# Reshaping a nanobody against a DUF6455 protein

The target is a DUF6455 domain-containing protein from Rhodobacterales.

Target sequence: MPIDFSVRPLGDPMHHFWLAQSMAKATGVDLVGAMQGGRIAQQDWADMITHCRGCAWAEGCAHWLDAQESGMADVPSDCVNAAVFTGLKT

Starting nanobody, numbered sequentially along the chain: QVQLVESGGGSVQAGGSLRLSCAASGSISSIIAAGWYRQAPGKQRELVAAINSFGMTMYADFVKGRFTISRDNAKNTVYLQMNSLKPEDTAVYYCKALLDEDPTIASYKDYWGQGTQVTVSS

Structure prediction before any mutation:
């Protein structure tokens, strides 16, 4: 489902797996631990990927991620899943 | 160097089944996610199914429950079980995988296999 005011085709799932998992790596979010600890369920992850696939910032996100070191970044406000990632960084 | 090697393709009658395999060979790398794509003559390559390192799956709408993606971490291999095959499923099937080649940088590296032919006759 697109997230902005215009209708957009959903992005390729593998690309958005890459974006979301790279975002977690860049920002130090432990997705595996969060799922094992019950902080997110598989459905929550699937919803995050669906939102990411509709993100208008996807090309910018990819470019930004290519410059990041593991664990060193704050979650960018342009990420459509920013609230989820920020909540998991406790 | 890492290579993705697909196998299991071939010819079957409509309604039949095939199981595709995708194994990473060469240097050892962690597979973070993997997927199957297909490309029929004259068409664009399209996603069939994807799976990530903690078992989350996604399927294209045309799959409609006929295909199942799975992984065997011990063999570093991803599978696509294809049931109830239709002539419309005829295509070259490609494996794509995302690997964690450098744990100090955020991004992952993607690789494509060379493809395996699936032919479904009526």
């Amino acid at each position: 489902m697109p997230i902005d005011f215009s209708v957009r085709p959903l992005g390729d799932p593998m690309h958005h797996f890459w974006l979301a998992q790279s975002m977690a790596k860049a920002t130090g979010v432990d997705l595996v631990g969060a799922m094992q600890g019950g902080r997110i369920a598989q459905q929550d992850w699937a919803d995050m990927i669906t939102h990411c696939r509709g993100c208008a910032w996807a090309e910018g996100c990819a470019h930004w991620l290519d410059a990041q070191e593991s664990g060193m970044a704050d979650v960018p406000s342009d990420c459509v899943n920013a609230a989820v990632f920020t909540g998991l960084k406790t | 160097q890492v290579q993705l090697v697909e196998s299991g393709g071939g010819s079957v009658q409509a309604g039949g089944s095939l199981r595709l395999s995708c194994a990473a060979s060469g240097s050892i790398s962690s597979i973070i996610a993997a997927g199957w794509y297909r490309q029929a003559p004259g068409k664009q390559r399209e996603l069939v199914a994807a799976i990530n390192s903690f078992g989350m799956t996604m399927y294209a709408d045309f799959v409609k429950g006929r295909f199942t993606i799975s992984r065997d971490n011990a063999k570093n291999t991803v599978y696509l079980q294809m049931n109830s095959l239709k002539p419309e499923d005829t295509a070259v099937y490609y494996c794509k995988a995302l690997l964690d080649e450098d744990p100090t940088i955020a991004s992952y590296k993607d690789y494509w296999g060379q493809g395996t032919q699936v032919t479904v006759s009526s």

All structures and effects of sequence changes described here come from computer prediction, not measurement.

## The CDR loops against the target's helices

The first design makes the changes p.Phe54Tyr/p.Thr104Asp/p.Tyr108Asp in the nanobody. In CDR2, Phe54 lies against target Leu31, Val32, Met35 and Trp45. In CDR3, Thr104 pairs backbones with target Ser70, and Tyr108 covers target Trp18, Gln21, Ser22 and Lys25. Predicted binding is reduced. The pose shifts, Tyr54 reaches only target Val32, and neither aspartate finds a stable partner. Lost packing is a likely cost, though no single change can be blamed.

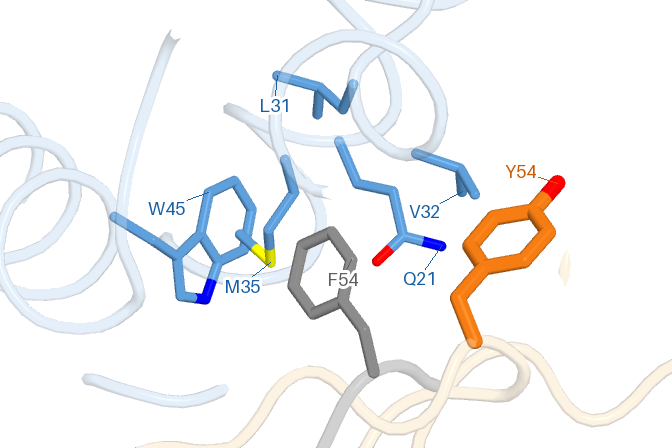
Position 54 in p.Phe54Tyr, near target Leu31, Val32, Met35 and Trp45, with the old side chain gray, the new one orange and target residues blue. Here and below, any dashes link polar atoms that lie close in one sampled model; the description keeps to bonds found in a majority of the models.

Next, p.Ile32Ala shortens a CDR1 residue that rests on target Gln21. The change is predicted to be harmless. Ala32 makes a backbone hydrogen bond to the same glutamine, suggesting that the larger side chain adds little. With no gain, the starting sequence remains the current lead.

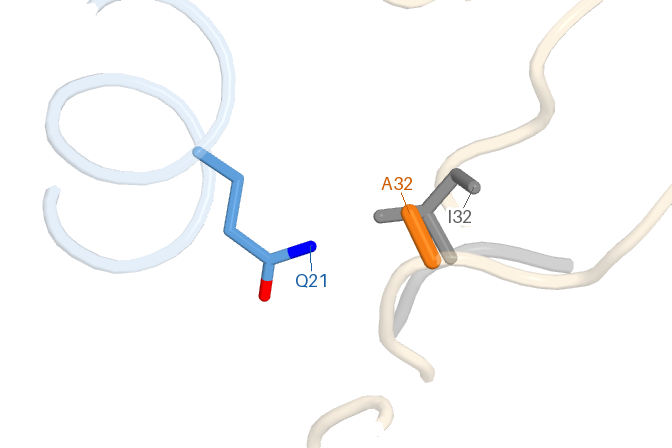
The p.Ile32Ala change beside target Gln21.

In p.Ala34Leu/p.Met56Leu, the CDR1 alanine only grazes target Met14, while the CDR2 methionine spans target Phe17, Trp45, Ala46 and Ile49. This design is a far better predicted binder and becomes the current lead. Leu34 stays marginal, but Leu56 settles against target Met35 and Trp45, and the backbones of binder Gly55 and Thr57 hydrogen-bond to target Gln42. Leucine, less flexible than methionine, may seat CDR2 better on this hydrophobic surface, although the two changes are not tested separately.

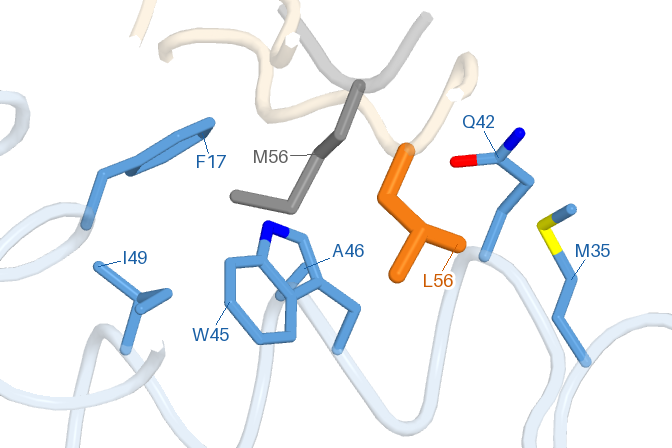
The p.Met56Leu change among target Phe17, Met35, Gln42, Trp45, Ala46 and Ile49.

## CDR2 and CDR3 around target Phe17 and Trp18

The pair p.Asn52Asp/p.Tyr108Leu alters both loops. Asn52 in CDR2 touches target Phe17 and hydrogen-bonds to target Gln21. In the current lead, Tyr108 lies on target His15 and Trp18, with a hydrogen bond to the histidine. The design comes out far behind in the prediction. The nanobody adopts a different pose, with Asp52 bonding to target Gln21 and Trp45, and Leu108 moving to target Lys25, Ala26 and Gln68. Removing the tyrosine may have unmoored CDR3.

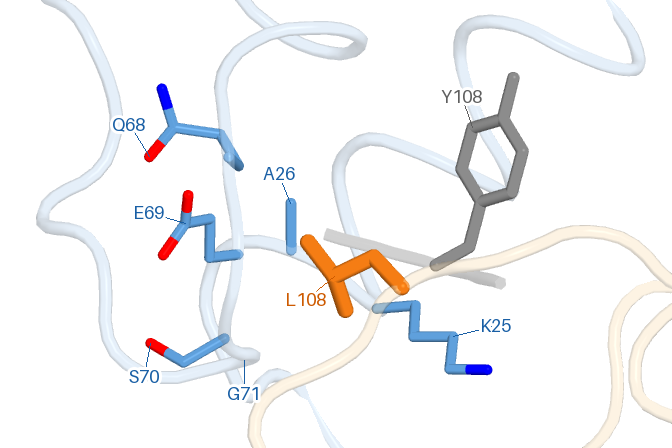
The p.Tyr108Leu change near target Lys25, Ala26 and Gln68, with the old binder overlaid on the new pose.

With p.Ala50Val/p.Ile105Arg/p.Tyr108Gly, the same tyrosine is replaced along with Ala50, a CDR2 residue against target Met14 and Phe17, and Ile105, a CDR3 residue that just brushes target Asp66. Predicted binding is sharply reduced. Val50 keeps the alanine's partners, Arg105 forms no salt bridge with the nearby aspartate, and Gly108 hardly reaches target Trp18. Binder Lys96 also loses its salt bridge to target Asp12. The missing aromatic ring is again a plausible cause.

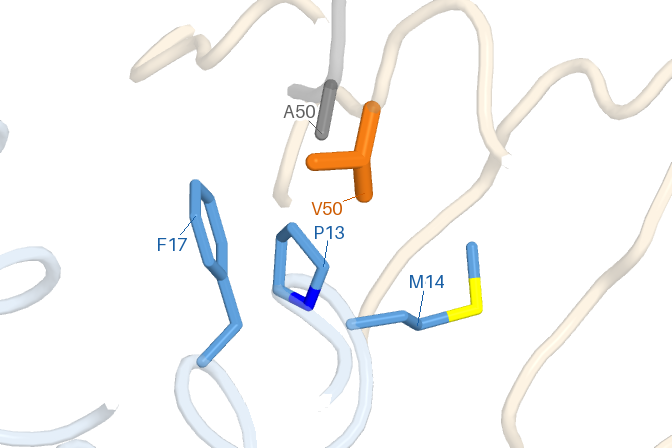
The p.Ala50Val change next to target Pro13, Met14 and Phe17.

Tried alone, p.Tyr108Leu replaces just the ring that lies on target His15 and Trp18. It is predicted to be very harmful. Leu108 still touches the tryptophan but has no hydroxyl to offer the histidine, and distant binder Phe54 slips off target Leu31 and Met35. In this lead, the tyrosine seems to steady more than its own neighborhood.

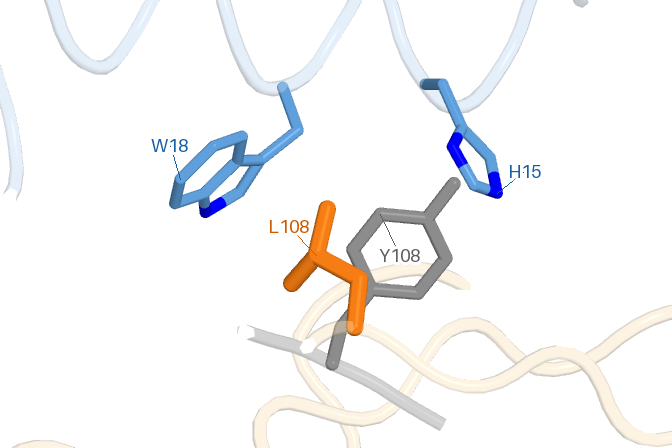
The p.Tyr108Leu change beside target His15 and Trp18, with the old binder laid over the new pose.

The design p.Met58Tyr/p.Tyr108Leu repeats that change and also replaces a CDR2 methionine lying on target Phe17 and Ile49. It is a poorer predicted binder than the current lead. Leu108 again holds only target Trp18, whereas Tyr58 extends its packing to target Pro13 and Ala46 and hydrogen-bonds to target Thr50 and Arg53. The loss is smaller than with Leu108 alone, so Tyr58 probably offsets part of it.

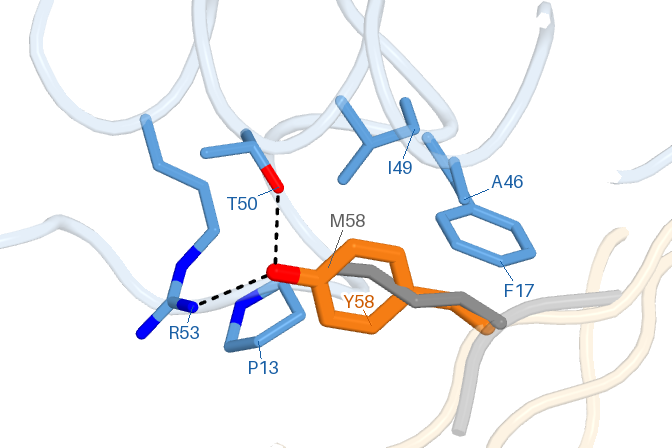
The p.Met58Tyr change among target Pro13, Phe17, Ala46, Ile49, Thr50 and Arg53.

In p.Ala50Phe/p.Met58Tyr/p.Ile105His, rings replace the alanine against target Met14 and Phe17, the methionine against target Phe17 and Ile49, and the isoleucine at the fringe of target Asp66. Predicted binding is greatly reduced, and the pose shifts. His105 gains hydrogen bonds to target Lys25 and Asp66, and Phe50 adds target Pro13, but Tyr58 is left with only target Pro13 and Arg53. The neighboring CDR2 rings may be competing for room over target Phe17.

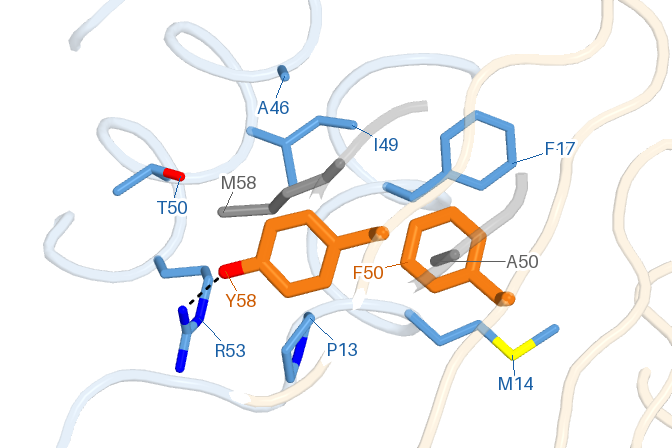
The p.Met58Tyr and p.Ala50Phe changes near target Pro13, Met14, Phe17, Ile49 and Arg53.

## Target Gln21, Trp45 and the surrounding surface

On its own, p.Asn52Asp puts a charge on the residue that touches target Phe17 and hydrogen-bonds to target Gln21. The change is predicted to be helpful, and this design is now the current lead. In a shifted pose, Asp52 hydrogen-bonds to target Trp45, while binder Ser53 takes over the bond to the glutamine. A carboxylate is a good acceptor for the tryptophan's ring NH, which may explain the gain. The earlier loss with Asp52 therefore probably depended on the accompanying Leu108.

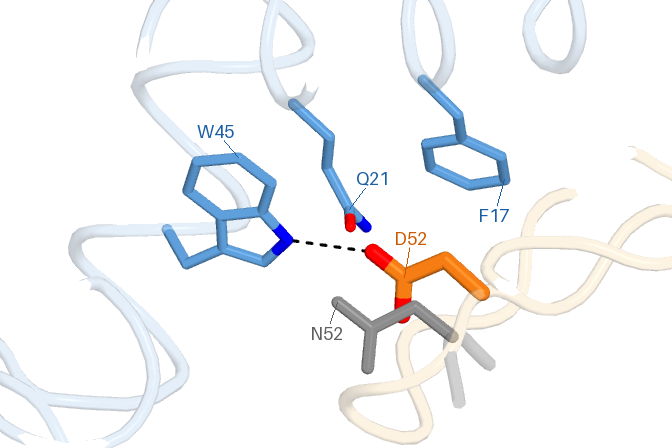
The p.Asn52Asp change with target Phe17, Gln21 and Trp45.

The new lead receives p.Leu56Phe/p.Tyr108Leu. Here Leu56 contacts target Phe17, Trp45, Ala46 and Ile49, and Tyr108 is back across target Trp18, Gln21, Ser22 and Lys25. The result is a much poorer predicted binder. Phe56 loses target Trp45, Leu108 slides toward the target loop from Gln68 to Ser70, and the shifted pose separates framework Tyr37 from target Asp12. Either extra bulk at 56 or lost bulk at 108 could be responsible.

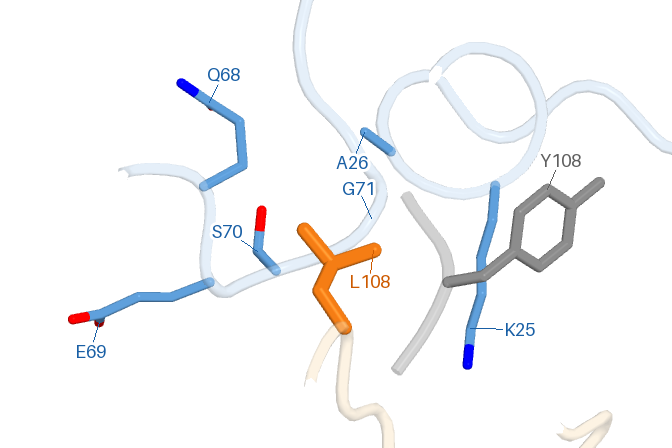
The p.Tyr108Leu change near target Lys25, Ala26, Gln68, Glu69 and Ser70, with the old binder superimposed on the new pose.

The changes p.Ala33Ile/p.Phe54Ile affect a CDR1 alanine against target Met14 and Phe17, and the phenylalanine against target Gln21, Leu31, Val32, Met35 and Trp45. This design falls far behind in the prediction. Ile33 additionally reaches target Trp18, but Ile54 retains only target Val32. A branched side chain may fill that patch less well than a flat ring, and the larger residue at 33 may also interfere.

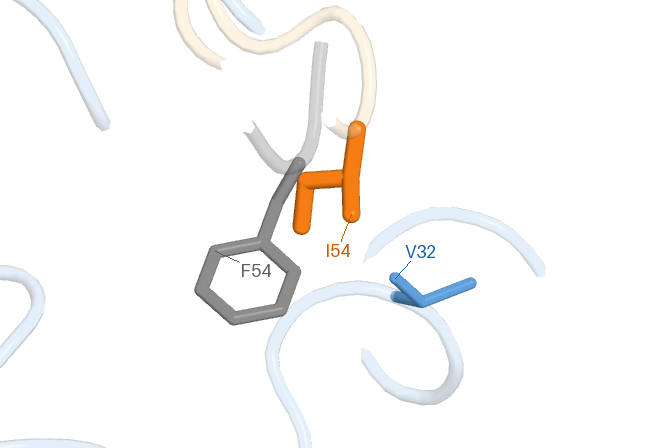
The p.Phe54Ile change beside target Val32, with the old binder overlaid on the new pose.

Then comes p.Met58Tyr/p.Thr104Gly/p.Ser107Arg. Met58 now contacts target Pro13, Phe17, Ile49 and Arg53, Thr104 pairs backbones with target Ser70, and Ser107 in CDR3 touches target Trp18. Predicted binding is reduced. The new residues keep all these contacts, and Arg107 adds a salt bridge to target Asp66, so their own contacts do not explain the result. Glycine may make the loop too flexible.

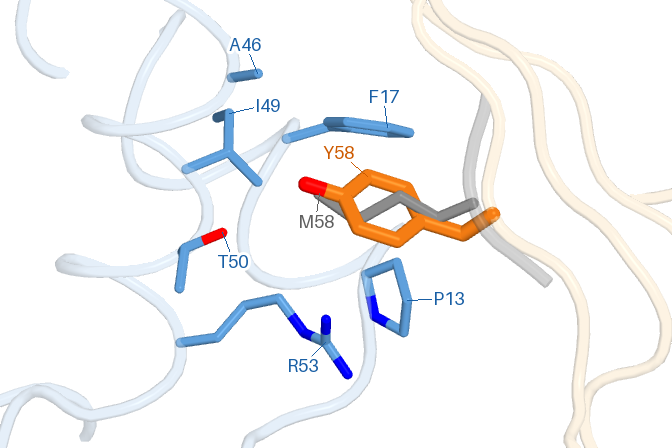
The p.Met58Tyr change near target Pro13, Phe17, Ile49 and Arg53.

The single change p.Ser53Ile replaces the CDR2 serine that hydrogen-bonds to target Gln21. It is predicted to be strongly harmful. Ile53 turns to target Met35, the pose shifts, and binder Tyr37 loses its bond to target Asp12. A small polar side chain apparently helps to hold the loop in register.

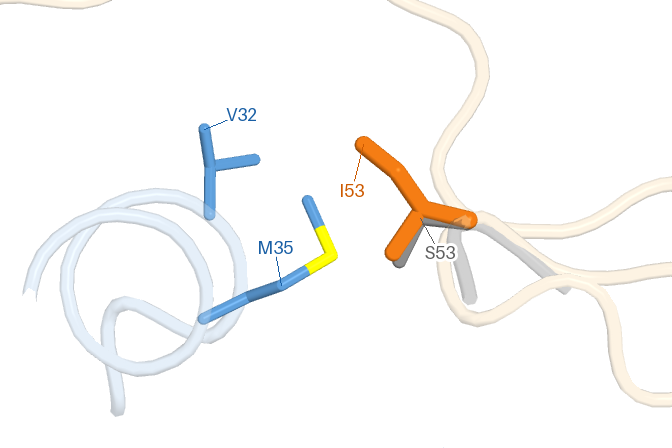
The p.Ser53Ile change near target Val32 and Met35, with the old binder placed on the new pose.

In p.Leu34Gly/p.Met58Tyr/p.Tyr108Leu, Leu34 scarcely meets target Met14, Met58 lies on target Pro13, Phe17, Ile49 and Arg53, and Tyr108 covers target Trp18, Gln21, Ser22 and Lys25. Predicted binding is improved, and all three changes pass into the current lead. Gly34 remains marginal, Tyr58 keeps the methionine's partners, and Leu108 makes backbone hydrogen bonds to target Trp18 and Ser22. Binder Leu98 and Asp100 gain packing on target Phe17 and Lys25, respectively.

Every earlier design with Leu108 lost ground, so its effect appears to depend on context. Removing bulk at 34 may let CDR3 settle differently, but no change can be credited alone.

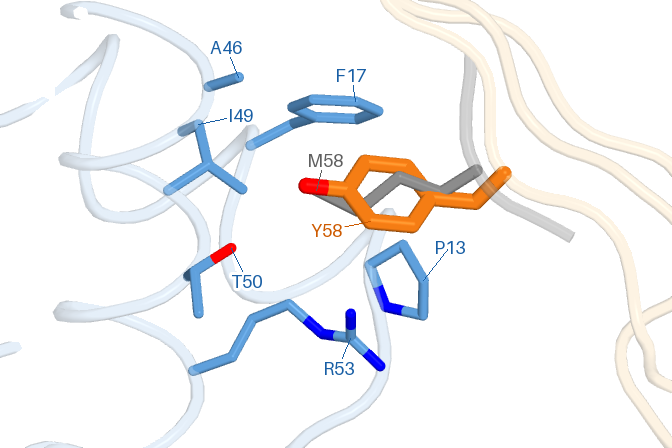
The p.Met58Tyr change with target Pro13, Phe17, Ala46, Ile49 and Arg53.

## From target Pro13 and Arg53 to the Ser70 loop

The change p.Tyr58Trp enlarges the ring resting on target Pro13, Phe17, Ile49 and Arg53. Predicted binding is essentially unchanged, and the lead keeps Tyr58. Trp58 contacts only target Pro13, while binder Leu47 and Leu56 pick up target Met14 and Trp45, respectively, perhaps making up the difference.

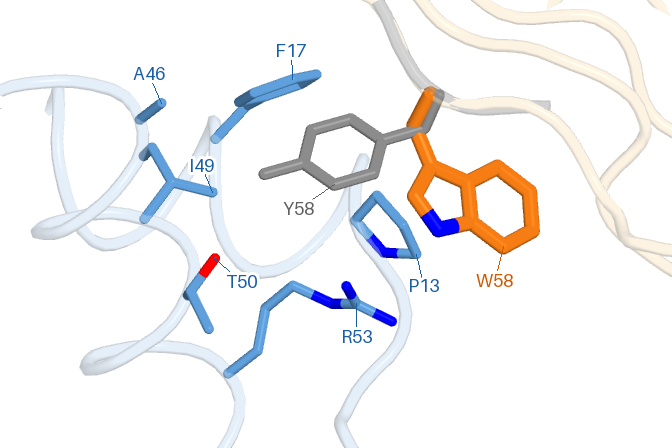
The p.Tyr58Trp change near target Pro13, Phe17, Ile49 and Arg53.

In CDR3, p.Thr104Arg replaces the threonine whose backbone pairs with target Ser70. The design is a far poorer predicted binder. Arg104 has no lasting target contact, the pose shifts, and binder Tyr37 leaves target Asp12. Even though the original bond involves only backbone atoms, the threonine side chain may help set the loop's shape.

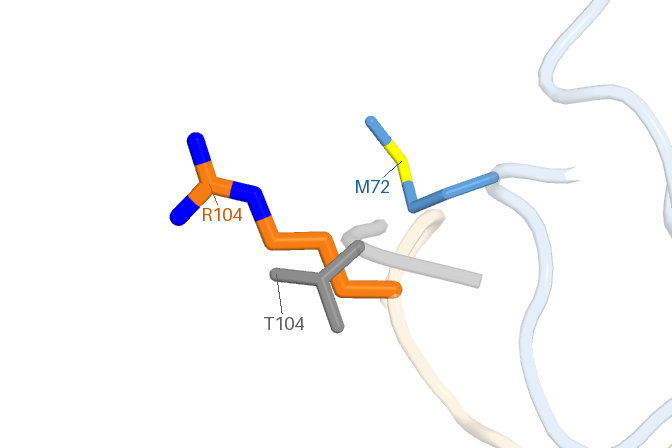
The p.Thr104Arg change near target Met72, with the old binder overlaid on the new pose.

The design p.Gly34Ile/p.Leu56Lys/p.Leu108His changes the glycine at the edge of target Met14, the leucine on target Phe17, Ala46 and Ile49, and the leucine whose backbone bonds to target Trp18 and Ser22. Predicted binding is heavily reduced. Ile34 stays peripheral, His108 engages only target Trp18, and Lys56 keeps only target Ala46. A charge on this hydrophobic patch is a likely liability, although the other changes may contribute.

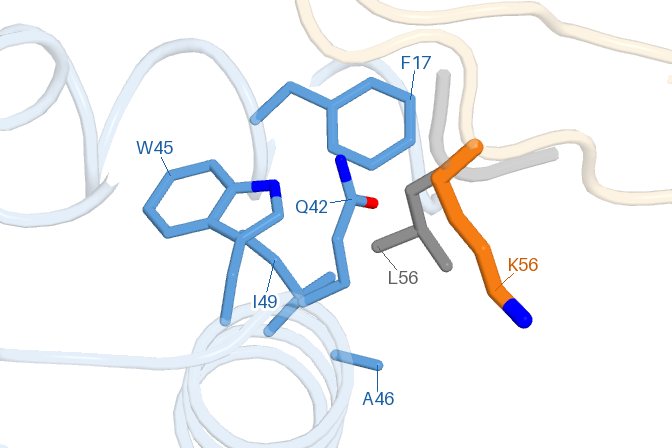
The p.Leu56Lys change among target Phe17, Gln42, Trp45, Ala46 and Ile49.

With p.Phe54Ala/p.Leu56Ile/p.Leu98Ile, three hydrophobic contacts change: Phe54 on target Leu31, Val32, Met35 and Trp45, Leu56 on target Phe17, Ala46 and Ile49, and CDR3 Leu98 on target Met14, Phe17 and Trp18. The design comes out behind in the prediction. Ile98 preserves its partners, but Ala54 cannot reach target Leu31 or Val32, and Ile56 trades target Phe17 and Ile49 for Gln42 and Trp45. Thinner CDR2 packing is the probable cost.

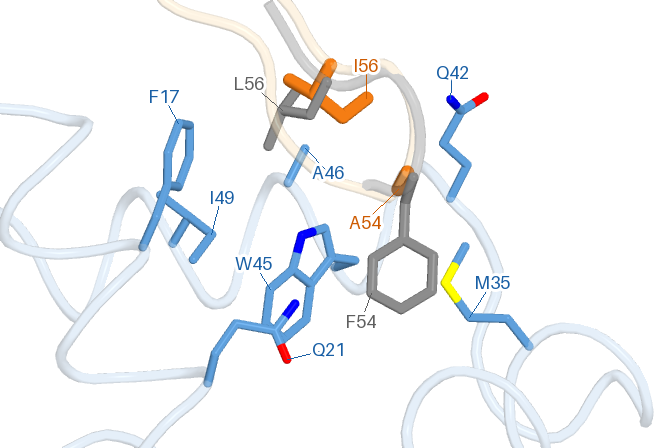
The p.Phe54Ala and p.Leu56Ile changes near target Phe17, Met35, Gln42, Trp45, Ala46 and Ile49.

The change p.Tyr58Asp swaps the ring on target Pro13, Phe17, Ile49 and Arg53 for a short acidic side chain. It is predicted to be harmless, with no gain, so Tyr58 stays. Asp58 keeps target Pro13 and forms a salt bridge with target Arg53, which may compensate for the lost packing.

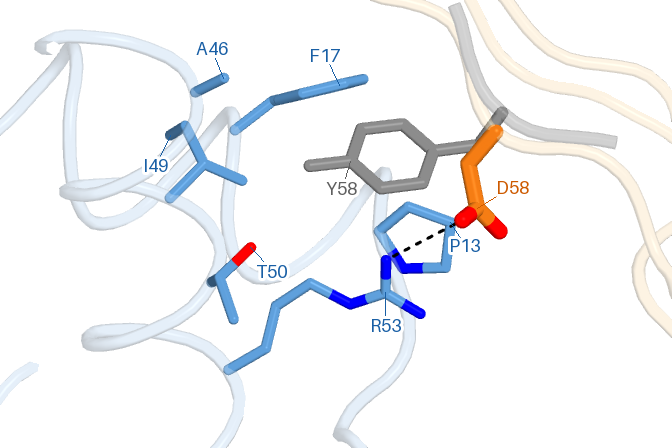
The p.Tyr58Asp change with target Pro13, Phe17, Ile49 and Arg53.

## The whole interface

The best design overall carries p.Ala34Gly/p.Asn52Asp/p.Met56Leu/p.Met58Tyr/p.Tyr108Leu relative to the start. It is a far better predicted binder, and its interface is modelled with confidence.

Final sequence: QVQLVESGGGSVQAGGSLRLSCAASGSISSIIAGGWYRQAPGKQRELVAAIDSFGLTYYADFVKGRFTISRDNAKNTVYLQMNSLKPEDTAVYYCKALLDEDPTIASLKDYWGQGTQVTVSS

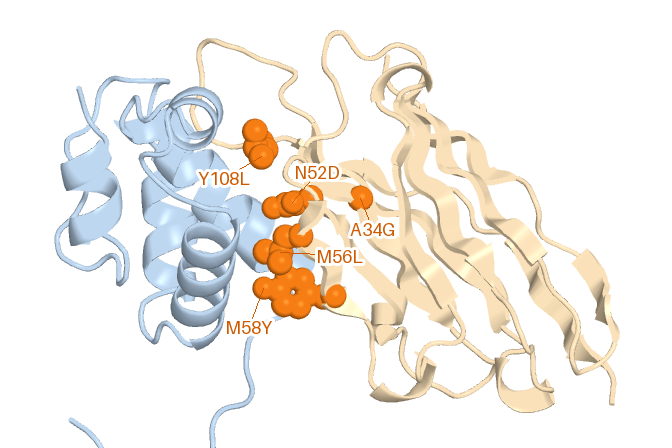
The whole final complex, with the target pale blue, the binder pale orange and side chains that differ from the start as orange spheres.

The predictions favor hydrophobic coverage of the target's helices, held in place by well-positioned polar groups. CDR2 carries much of this, with Phe54 on target Leu31, Val32, Met35 and Trp45, and Leu56 on target Phe17, Ala46 and Ile49. Beside them, the favored residues are an acceptor at 52 for target Trp45 and a small polar residue at 53 for target Gln21.

Elsewhere, binder Ala33, Ala50 and Leu98 cover the region of target Met14 and Phe17, Tyr37 bonds to target Asp12, and Asp100 pairs with target Lys25. Thr104 is best kept for the backbone pairing with target Ser70. Position 58 accepts an aromatic or acidic side chain near target Arg53, and position 32 tolerates alanine. Leucine at 108 is favored only in the company of Gly34, Asp52 and Tyr58.

The predictions argue against isoleucine at 53 and arginine at 104. Less certainly, because these changes came in combinations, they also disfavor replacing Phe54, putting a charge or ring at 56, and enlarging the alanines at 33 and 50.